# Mutating a minibinder against a bacterial MIP18 family-like domain-containing protein

Target sequence, possibly one domain of the full protein: MKQFVPLKLDDSENHEKPVQQELPPSDAPVVDRIIANIKTVYDPEIPVDIFSLGLIYSVRFYEETKKAEVVMTLTSPGCFAAGMIPGQVEQKVLEVPEVETVHVELTFDPPWDKSMMSEAAKLELGFW

Starting minibinder, 63 residues: QSYSHMTKADLKDMYKFQDLVEYYGKEGNAEEVIRLSKEYAEKHNYDFYYYLGLYIIEKYILQ

Predicted complex (target, then binder):
Amino acid sequence: MKQFVPLKLDDSENHEKPVQQELPPSDAPVVDRIIANIKTVYDPEIPVDIFSLGLIYSVRFYEETKKAEVVMTLTSPGCFAAGMIPGQVEQKVLEVPEVETVHVELTFDPPWDKSMMSEAAKLELGFW
Amino acid sequence: QSYSHMTKADLKDMYKFQDLVEYYGKEGNAEEVIRLSKEYAEKHNYDFYYYLGLYIIEKYILQ
């Protein structure tokens, strides 16, 4: 019987192969898995994930307390995204099995600018 | 001194809220999205629910 494959699986290396369809939990460090989940969060106005936009300034995981801390910014401080995006980041970070609590600090120091985007994101958005 | 807005225990309500407002937003039912957003924001003392509800209304209803 063939299983339906959700669209989200098209954005990552697929694991729909019968034997390897669900990849084992990664041996990657927890921080790397936190970052992978953060990459699923998109800016509501710019169709690029917030990590590629350069909005994530730091990610830390404290093994003793199982706490994740994220320092991030936004492309503009004045929109409702300031109330939404940090919560989406919290949600995605909490989906990592090892994470019990999360704190997201929103900062504008240093201010974001478009030079912080990845080169691929700049090309996709037409910023040179 | 750092207080987390969310713990693992909060995820269930967060998923439930997201499913509900996505459903009502796609049906064009702004009143129910607003009602749910206020209910969850007050229950959890967390404005994330209010802003996600506004996003849903803008995405599916106000366009």
């Amino acid at each position: 019987m063939k299983q339906f494959v959700p669209l989200k699986l098209d954005d990552s290396e697929n694991h729909e192969k019968p034997v390897q369809q669900e990849l084992p939990p990664s041996d990657a460090p927890v921080v790397d898995r936190i970052i992978a989940n953060i990459k699923t969060v998109y800016d509501p106005e710019i169709p690029v994930d917030i990590f590629s936009l350069g909005l994530i300034y730091s990610v830390r995981f404290y093994e003793e307390t199982k706490k994740a801390e994220v320092v991030m910014t936004l492309t503009s401080p004045g929109c409702f995204a300031a109330g939404m995006i940090p919560g989406q980041v919290e949600q995605k970070v909490l989906e990592v099995p090892e994470v019990e609590t999360v704190h997201v600090e929103l900062t504008f120091d240093p201010p974001w600018d478009k030079s912080m985007m990845s080169e691929a994101a700049k090309l996709e958005l037409g910023f040179w | 001194q750092s207080y987390s807005h969310m713990t693992k225990a909060d995820l269930k309500d967060m998923y439930k809220f997201q499913d509900l407002v996505e459903y009502y937003g796609k049906e064009g039912n702004a009143e129910e999205v607003i009602r749910l957003s206020k209910e969850y924001a007050e229950k959890h003392n967390y404005d994330f629910y209010y802003y996600l509800g506004l996003y849903i209304i803008e995405k599916y209803i106000l366009q």

The site spanned a helical stretch of the target from F80 to E95, the following loop, and strand residues including T101 to H103. The binder's N-terminal loop lay along that strand, its first helix faced target Q91, L94 and E95, and its third helix covered the nonpolar patch around target F80 and M84. Every structure and outcome here was computed, and none was measured.

## Variant 1: S4Q and Y51H

Binder S4 grazed target V102 and H103, while Y51 rested against F80, G83 and M84. Set against the starting design, the variant was about equal in predicted binding. Q4 made no lasting contact, and H51 kept the tyrosine's packing partners while adding a hydrogen bond to the F80 backbone, apparently without net benefit. The starting design remained the current lead.

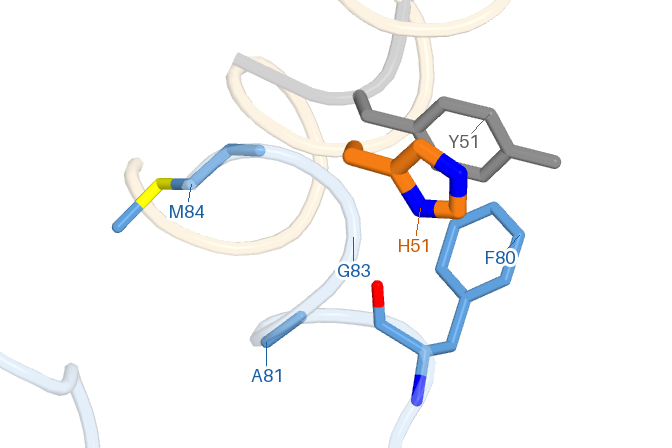
Y51H beside target F80, G83 and M84, with the old side chain gray, the new one orange and target residues blue. Throughout, dashed lines are the polar contacts of just the one model drawn; the text counts only contacts that most of the models share.

## Variant 2: S4Q and L11Y

S4Q was paired with a mutation of binder L11, which packed against target Q91 and L94. Predicted affinity fell sharply relative to the current lead, and no reliable pose emerged. The bulkier tyrosine may have fitted poorly in this sequence background, though its effect was not isolated.

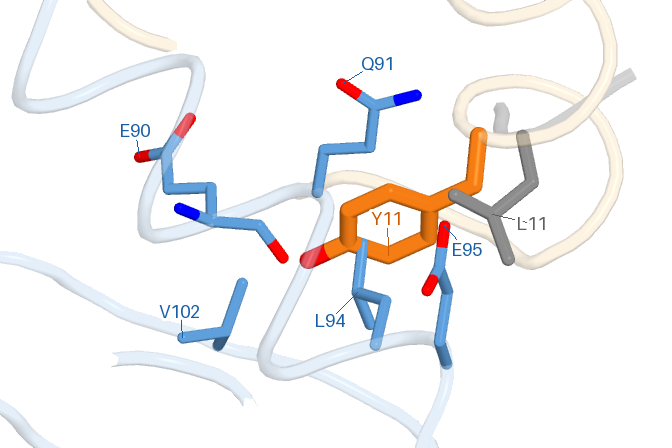
L11Y laid onto the earlier pose, near target Q91, L94 and E95.

## Variant 3: M6Y and T7I

Binder M6 lay against target E90 and shared a backbone hydrogen bond with V102, while T7 leaned on T101. On this prediction, the pair would make binding much weaker. The binder could not be placed with confidence. A rigid ring beside a larger branched side chain may have disturbed the loop's fit along the strand.

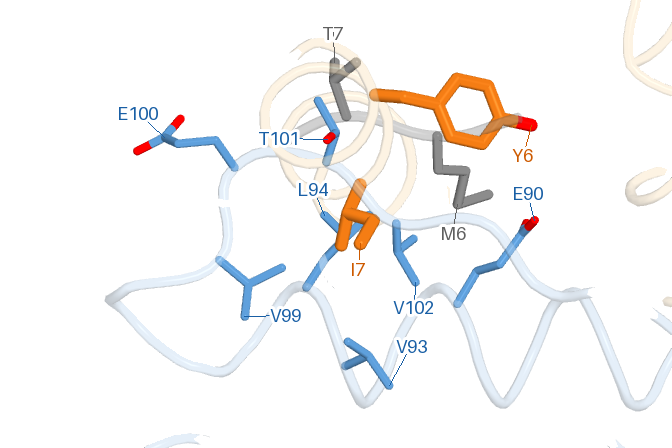
M6Y and T7I laid onto the earlier pose, near target E90, T101 and V102.

## Variant 4: S4Q, H5Y and Y15K

Binder S4 and H5 only brushed the target strand, whereas Y15 packed against Q91 and E95 and hydrogen-bonded to E95. In the model, the variant performed better than the current lead, and all three mutations were carried forward.

Binder Y5 now lay across target K67, E69, T101, V102 and H103, with a hydrogen bond to E69. K15 formed a salt bridge with E95, and Q4 stayed peripheral. Elsewhere, binder T7 lost its packing on T101 and K8 its backbone bond to E100. The broad aromatic contact and the charge pair plausibly outweighed those losses, but their shares could not be separated.

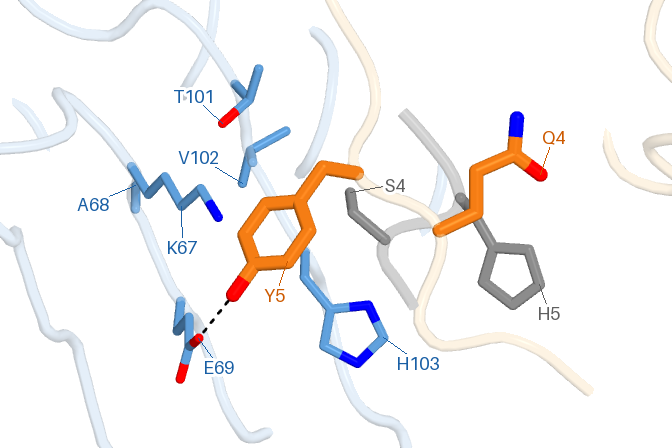
H5Y and S4Q near target K67, E69 and T101 to H103, with the old binder laid onto the new pose.

## Variant 5: T7E and K15S

Binder T7 lightly touched target L94, E100 and T101, and K15 paired with E95. Checked in silico, this looked like a major downgrade, with no dependable pose. Serine could not supply a salt bridge, and the added glutamate may have been repelled by target E100.

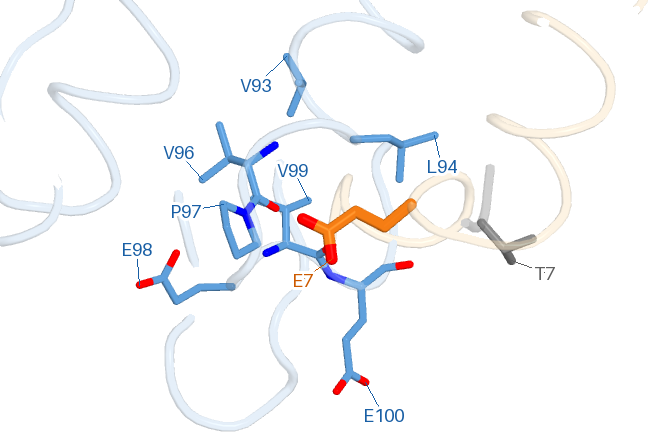
T7E laid onto the earlier pose, near target L94, E98 and E100.

## Variant 6: K8I and Y55M

Binder K8 hydrogen-bonded to the backbone of target L94, V96 and V99, and Y55 covered F80 and M84. Compared with the current lead, predicted binding was far inferior, and the pose was uncertain. Lysine's ammonium group suits the exposed carbonyls where a helix ends, and isoleucine offers them no side-chain donor. Losing the ring of Y55 may also have mattered.

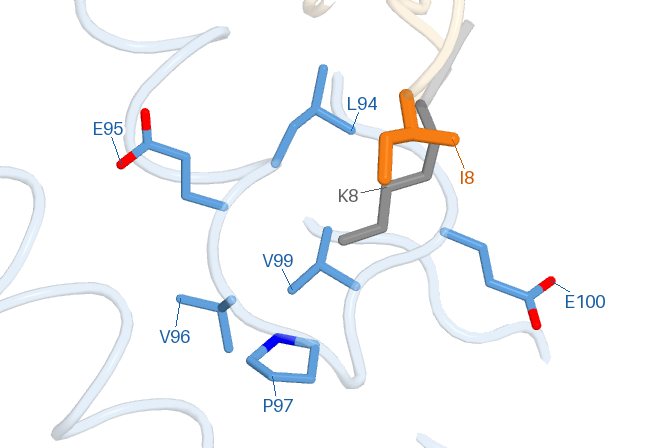
K8I laid onto the earlier pose, near target L94, V96 and V99.

## Variant 7: M6R and L11Y

Binder M6 contacted target E90 and the V102 backbone, while L11 sat against Q91, L94 and E95. Predicted affinity rose, and this variant became the current lead.

R6 kept the methionine's contacts and added a salt bridge to E90. Y11 kept the leucine's and added a hydrogen bond to E95, although binder K15 lost its packing and salt bridge there. Both new residues thus combined packing with a polar bond to a glutamate, a likely source of the gain. L11Y had also been part of the much poorer variant 2, suggesting that its value depended on its neighbors.

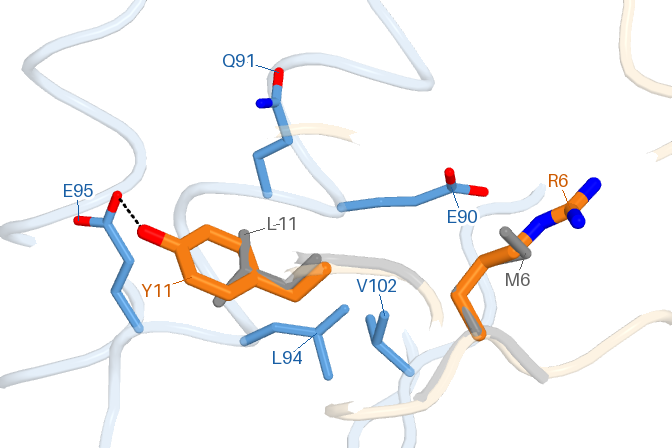
M6R and L11Y with target E90, Q91, L94, E95 and V102.

## Variant 8: K8G and Y46L

Binder K8 held the target backbone at L94, V96 and V99, and Y46 both packed against and hydrogen-bonded to E90. The prediction was for much weaker binding, and it gave no trustworthy placement. Neither replacement could make those side-chain hydrogen bonds, and glycine may also have loosened the first helix.

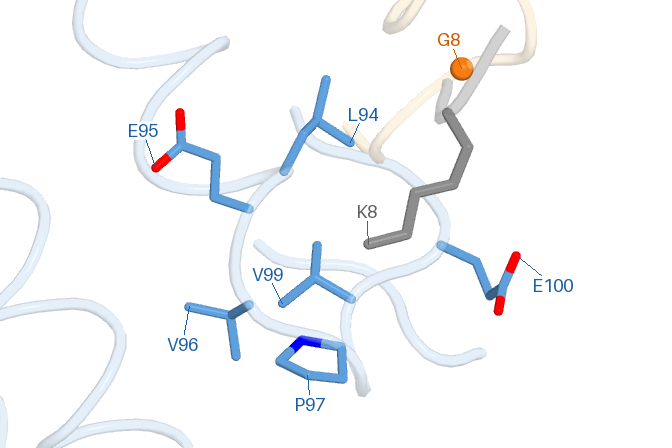
K8G laid onto the earlier pose, near target L94, V96 and V99.

## Variant 9: Q4F and L54Q

In the current lead, binder Q4 made a backbone hydrogen bond to target H103, and L54 skimmed F80. The modelled variant performed far worse against the target, with no convincing pose. The old contacts did not readily explain so large a loss.

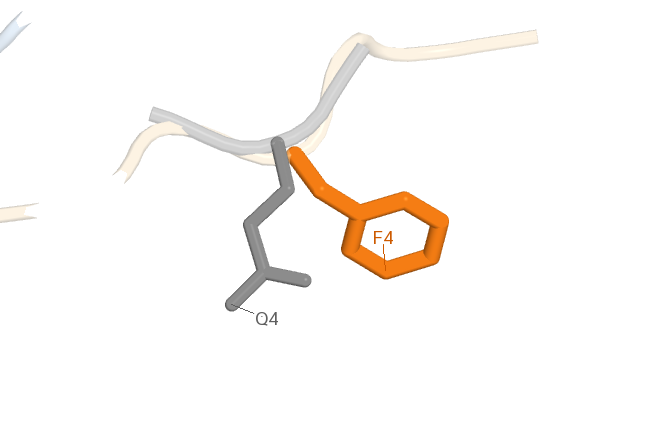
Q4F laid onto the earlier pose, with no target residue close enough to draw.

## Variant 10: Q1K and L52H

Binder Q1 had no persistent target contact, and L52 by now only grazed target M84. The in silico check showed a large downgrade. K1 remained free of the target and H52 still grazed M84, so the contacts offered no explanation. One possibility was that histidine upset the binder's own packing.

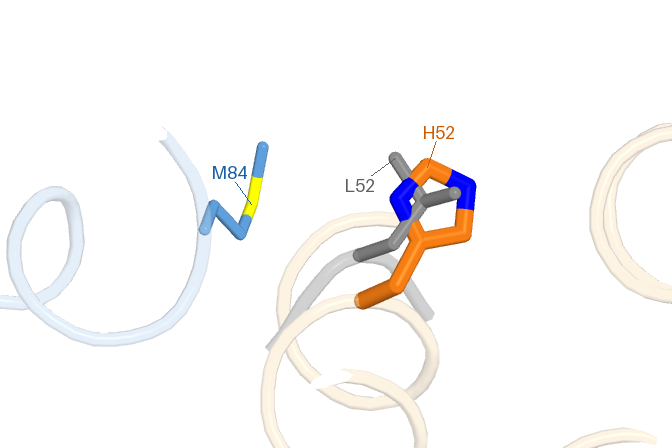
L52H with target M84.

## Variant 11: A41Q and Y46H

Binder A41, in the second helix, made no stable target contact, while loop residue Y46 packed and hydrogen-bonded at target E90. Set against the current lead, the variant had superior predicted binding and replaced it.

H46 kept the hydrogen bond without the packing, Q41 did not engage the target, and binder R6 lost its salt bridge to E90. These changes did not account for the gain, though they showed that a smaller polar ring could still reach E90.

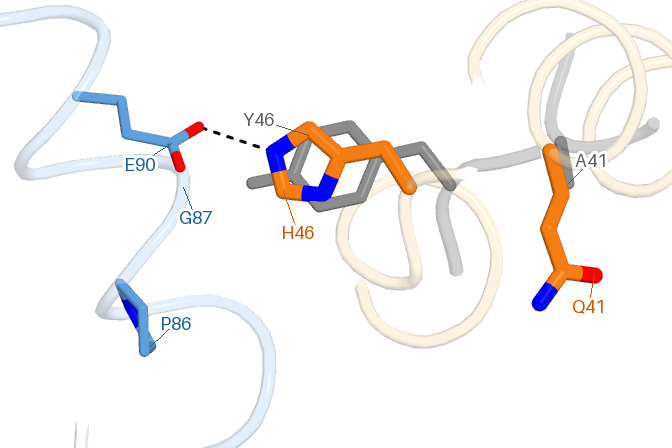
Y46H and A41Q, with target P86, G87 and E90.

## Variant 12: Y5T and T7V

Binder Y5 spanned the target strands and bonded to E69, while T7 sat loosely by L94, E100 and T101. Computed affinity dropped steeply, leaving the pose unresolved. Threonine was probably too short to cover the strands or reach E69, though T7V may have contributed.

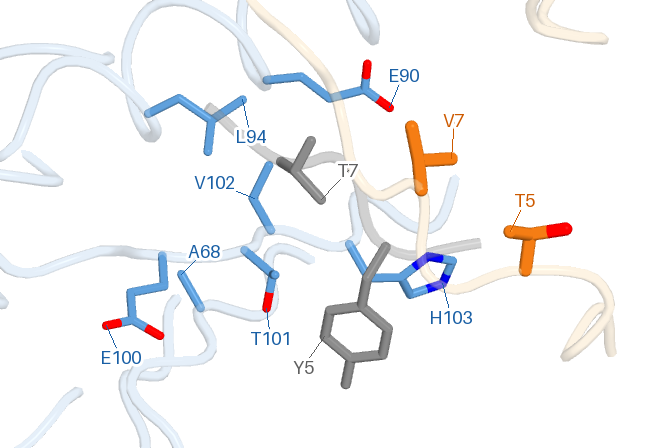
Y5T and T7V laid onto the earlier pose, near target L94 and E100 to H103.

## Variant 13: K8R and K15H

Binder K8 bonded to the backbone of target L94, V96 and V99, and K15 had regained its E95 salt bridge in the current lead. As predicted, binding came out much weaker with these mutations, and no reliable pose was found. Arginine kept the charge, but its broad tip may not have fitted where lysine's did. Histidine, shorter and mostly neutral, was probably a poorer partner for E95.

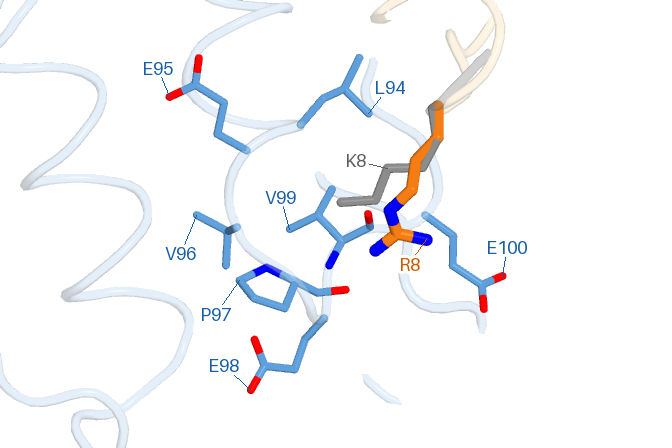
K8R laid onto the earlier pose, near target L94, V96 and V99.

## Variant 14: K15R and Q18R

Binder K15 paired with target E95, and Q18 hydrogen-bonded to Q91. The variant performed far worse than the current lead in the model, and its placement was uncertain. Two arginines a helical turn apart may have crowded this face, so extra positive charge alone did not seem sufficient.

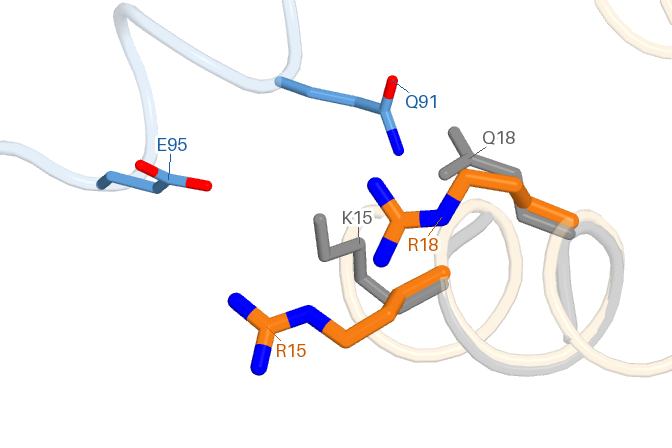
K15R and Q18R laid onto the earlier pose, near target Q91 and E95.

## Variant 15: Q4D, Y5A and F48N

Binder Q4 had its backbone bond to target H103, Y5 covered the strands, and F48 rested on M84 and G87. Checked in silico, the combination looked like a severe downgrade and yielded no credible pose. Removing two aromatic rings likely stripped packing from separate parts of the interface at once.

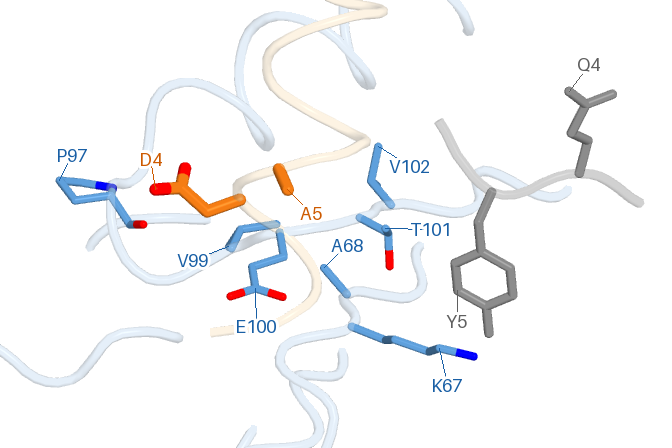
Y5A and Q4D laid onto the earlier pose, near target K67, E100, T101 and V102.

## Variant 16: M14T and F48N

Binder M14 packed against target G87 and Q91, and F48 against M84 and G87. Next to the current lead, predicted binding was greatly inferior, with no settled pose. Glycine leaves an open spot on a helix that large nonpolar partners can fill, and the shorter, polar replacements probably left G87 uncovered.

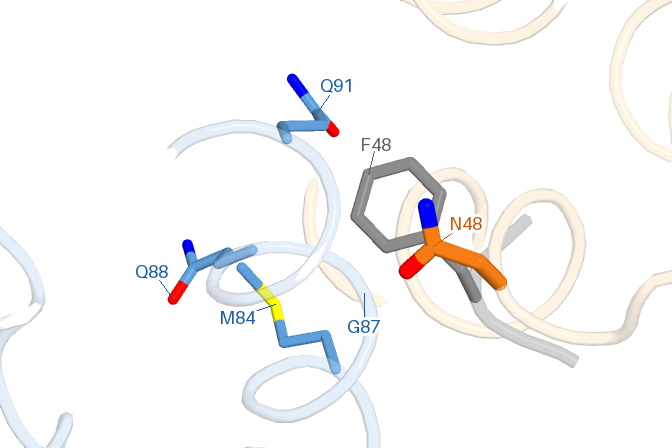
F48N with target M84, G87, Q88 and Q91.

## Variant 17: Q4M and T7R

Binder Q4 made its backbone hydrogen bond to target H103, and T7 had only glancing contact with L94, E100 and T101. Predicted affinity fell far below that of the current lead. No dependable pose emerged, and these modest contacts left the cause unclear.

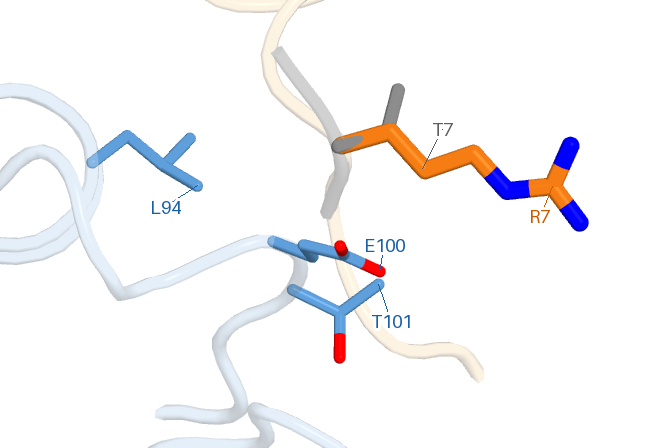
T7R with target L94, E100 and T101.

## Variant 18: Y5K and Y11F

Besides their packing, binder Y5 and Y11 hydrogen-bonded to target E69 and E95, respectively. On this prediction, the mutations would weaken binding greatly, and the binder's position was unresolved. Lysine lacks the flat ring and phenylalanine the hydroxyl, and either loss could have been responsible.

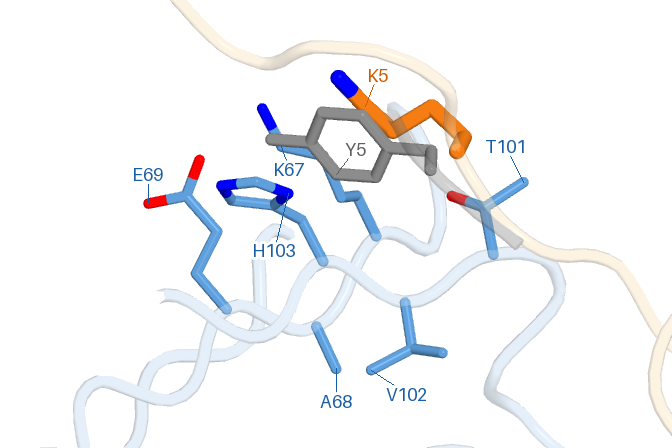
Y5K with target K67, E69 and T101 to H103.

## Variant 19: Y3G and L52F

Binder Y3 leaned on target H103, and L52 lightly touched M84. The modelled variant performed better than the current lead, and both mutations were kept. G3 only brushed H103 and F52 only brushed M84, so the contacts did not explain the improvement. Glycine may have relaxed the loop, or phenylalanine may have improved packing within the binder.

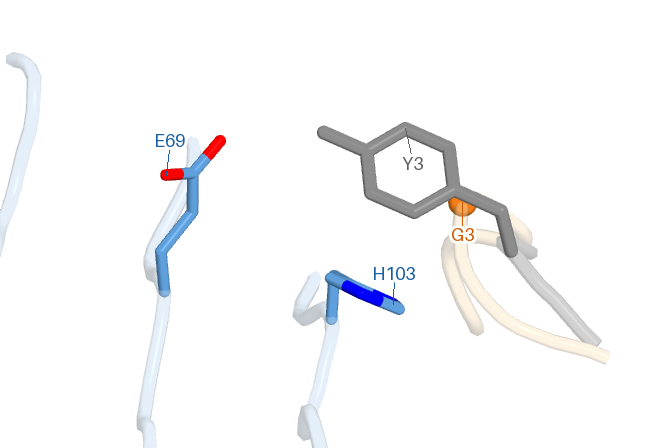
Y3G with target E69 and H103.

## The final design

Variant 19 was the best overall, with far better predicted binding than the start and a confidently modelled interface. It carried Y3G, S4Q, H5Y, M6R, L11Y, Y15K, A41Q, Y46H and L52F.

Final sequence: QSGQYRTKADYKDMKKFQDLVEYYGKEGNAEEVIRLSKEYQEKHNHDFYYYFGLYIIEKYILQ

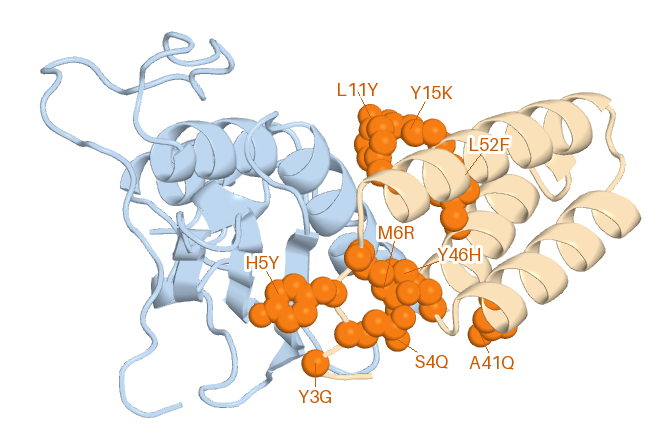
The whole final complex, with the target pale blue, the binder pale orange and side chains that differ from the start as orange spheres.

## What the predictions favored

Because mutations always came in groups, preferences at single positions remained inferences. Along the target strands, the predictions favored a binder loop with backbone bonds from positions 4 and 6 to H103 and V102, and a tyrosine at 5 covering the surface and reaching E69. They favored lysine at binder position 8, bonded to the backbone of target L94, V96 and V99.

On the polar part of the target helix, the preferred binder residues packed against it, supplied a polar partner, or did both: R6 and H46 at E90, Y11 and K15 at E95, and Q18 at Q91. The nonpolar patch of target F80, G83, M84 and G87 was matched by large hydrophobic or aromatic side chains, namely binder M14, F48, Y51 and Y55.

The predictions disfavored variants that replaced binder K8, even with arginine, removed the ring at 5, or put small polar residues at 14 and 48. Every variant that changed T7, or placed a polar residue at 52 or 54, also fared far worse, so light contact with the target did not mark a position as safe to change.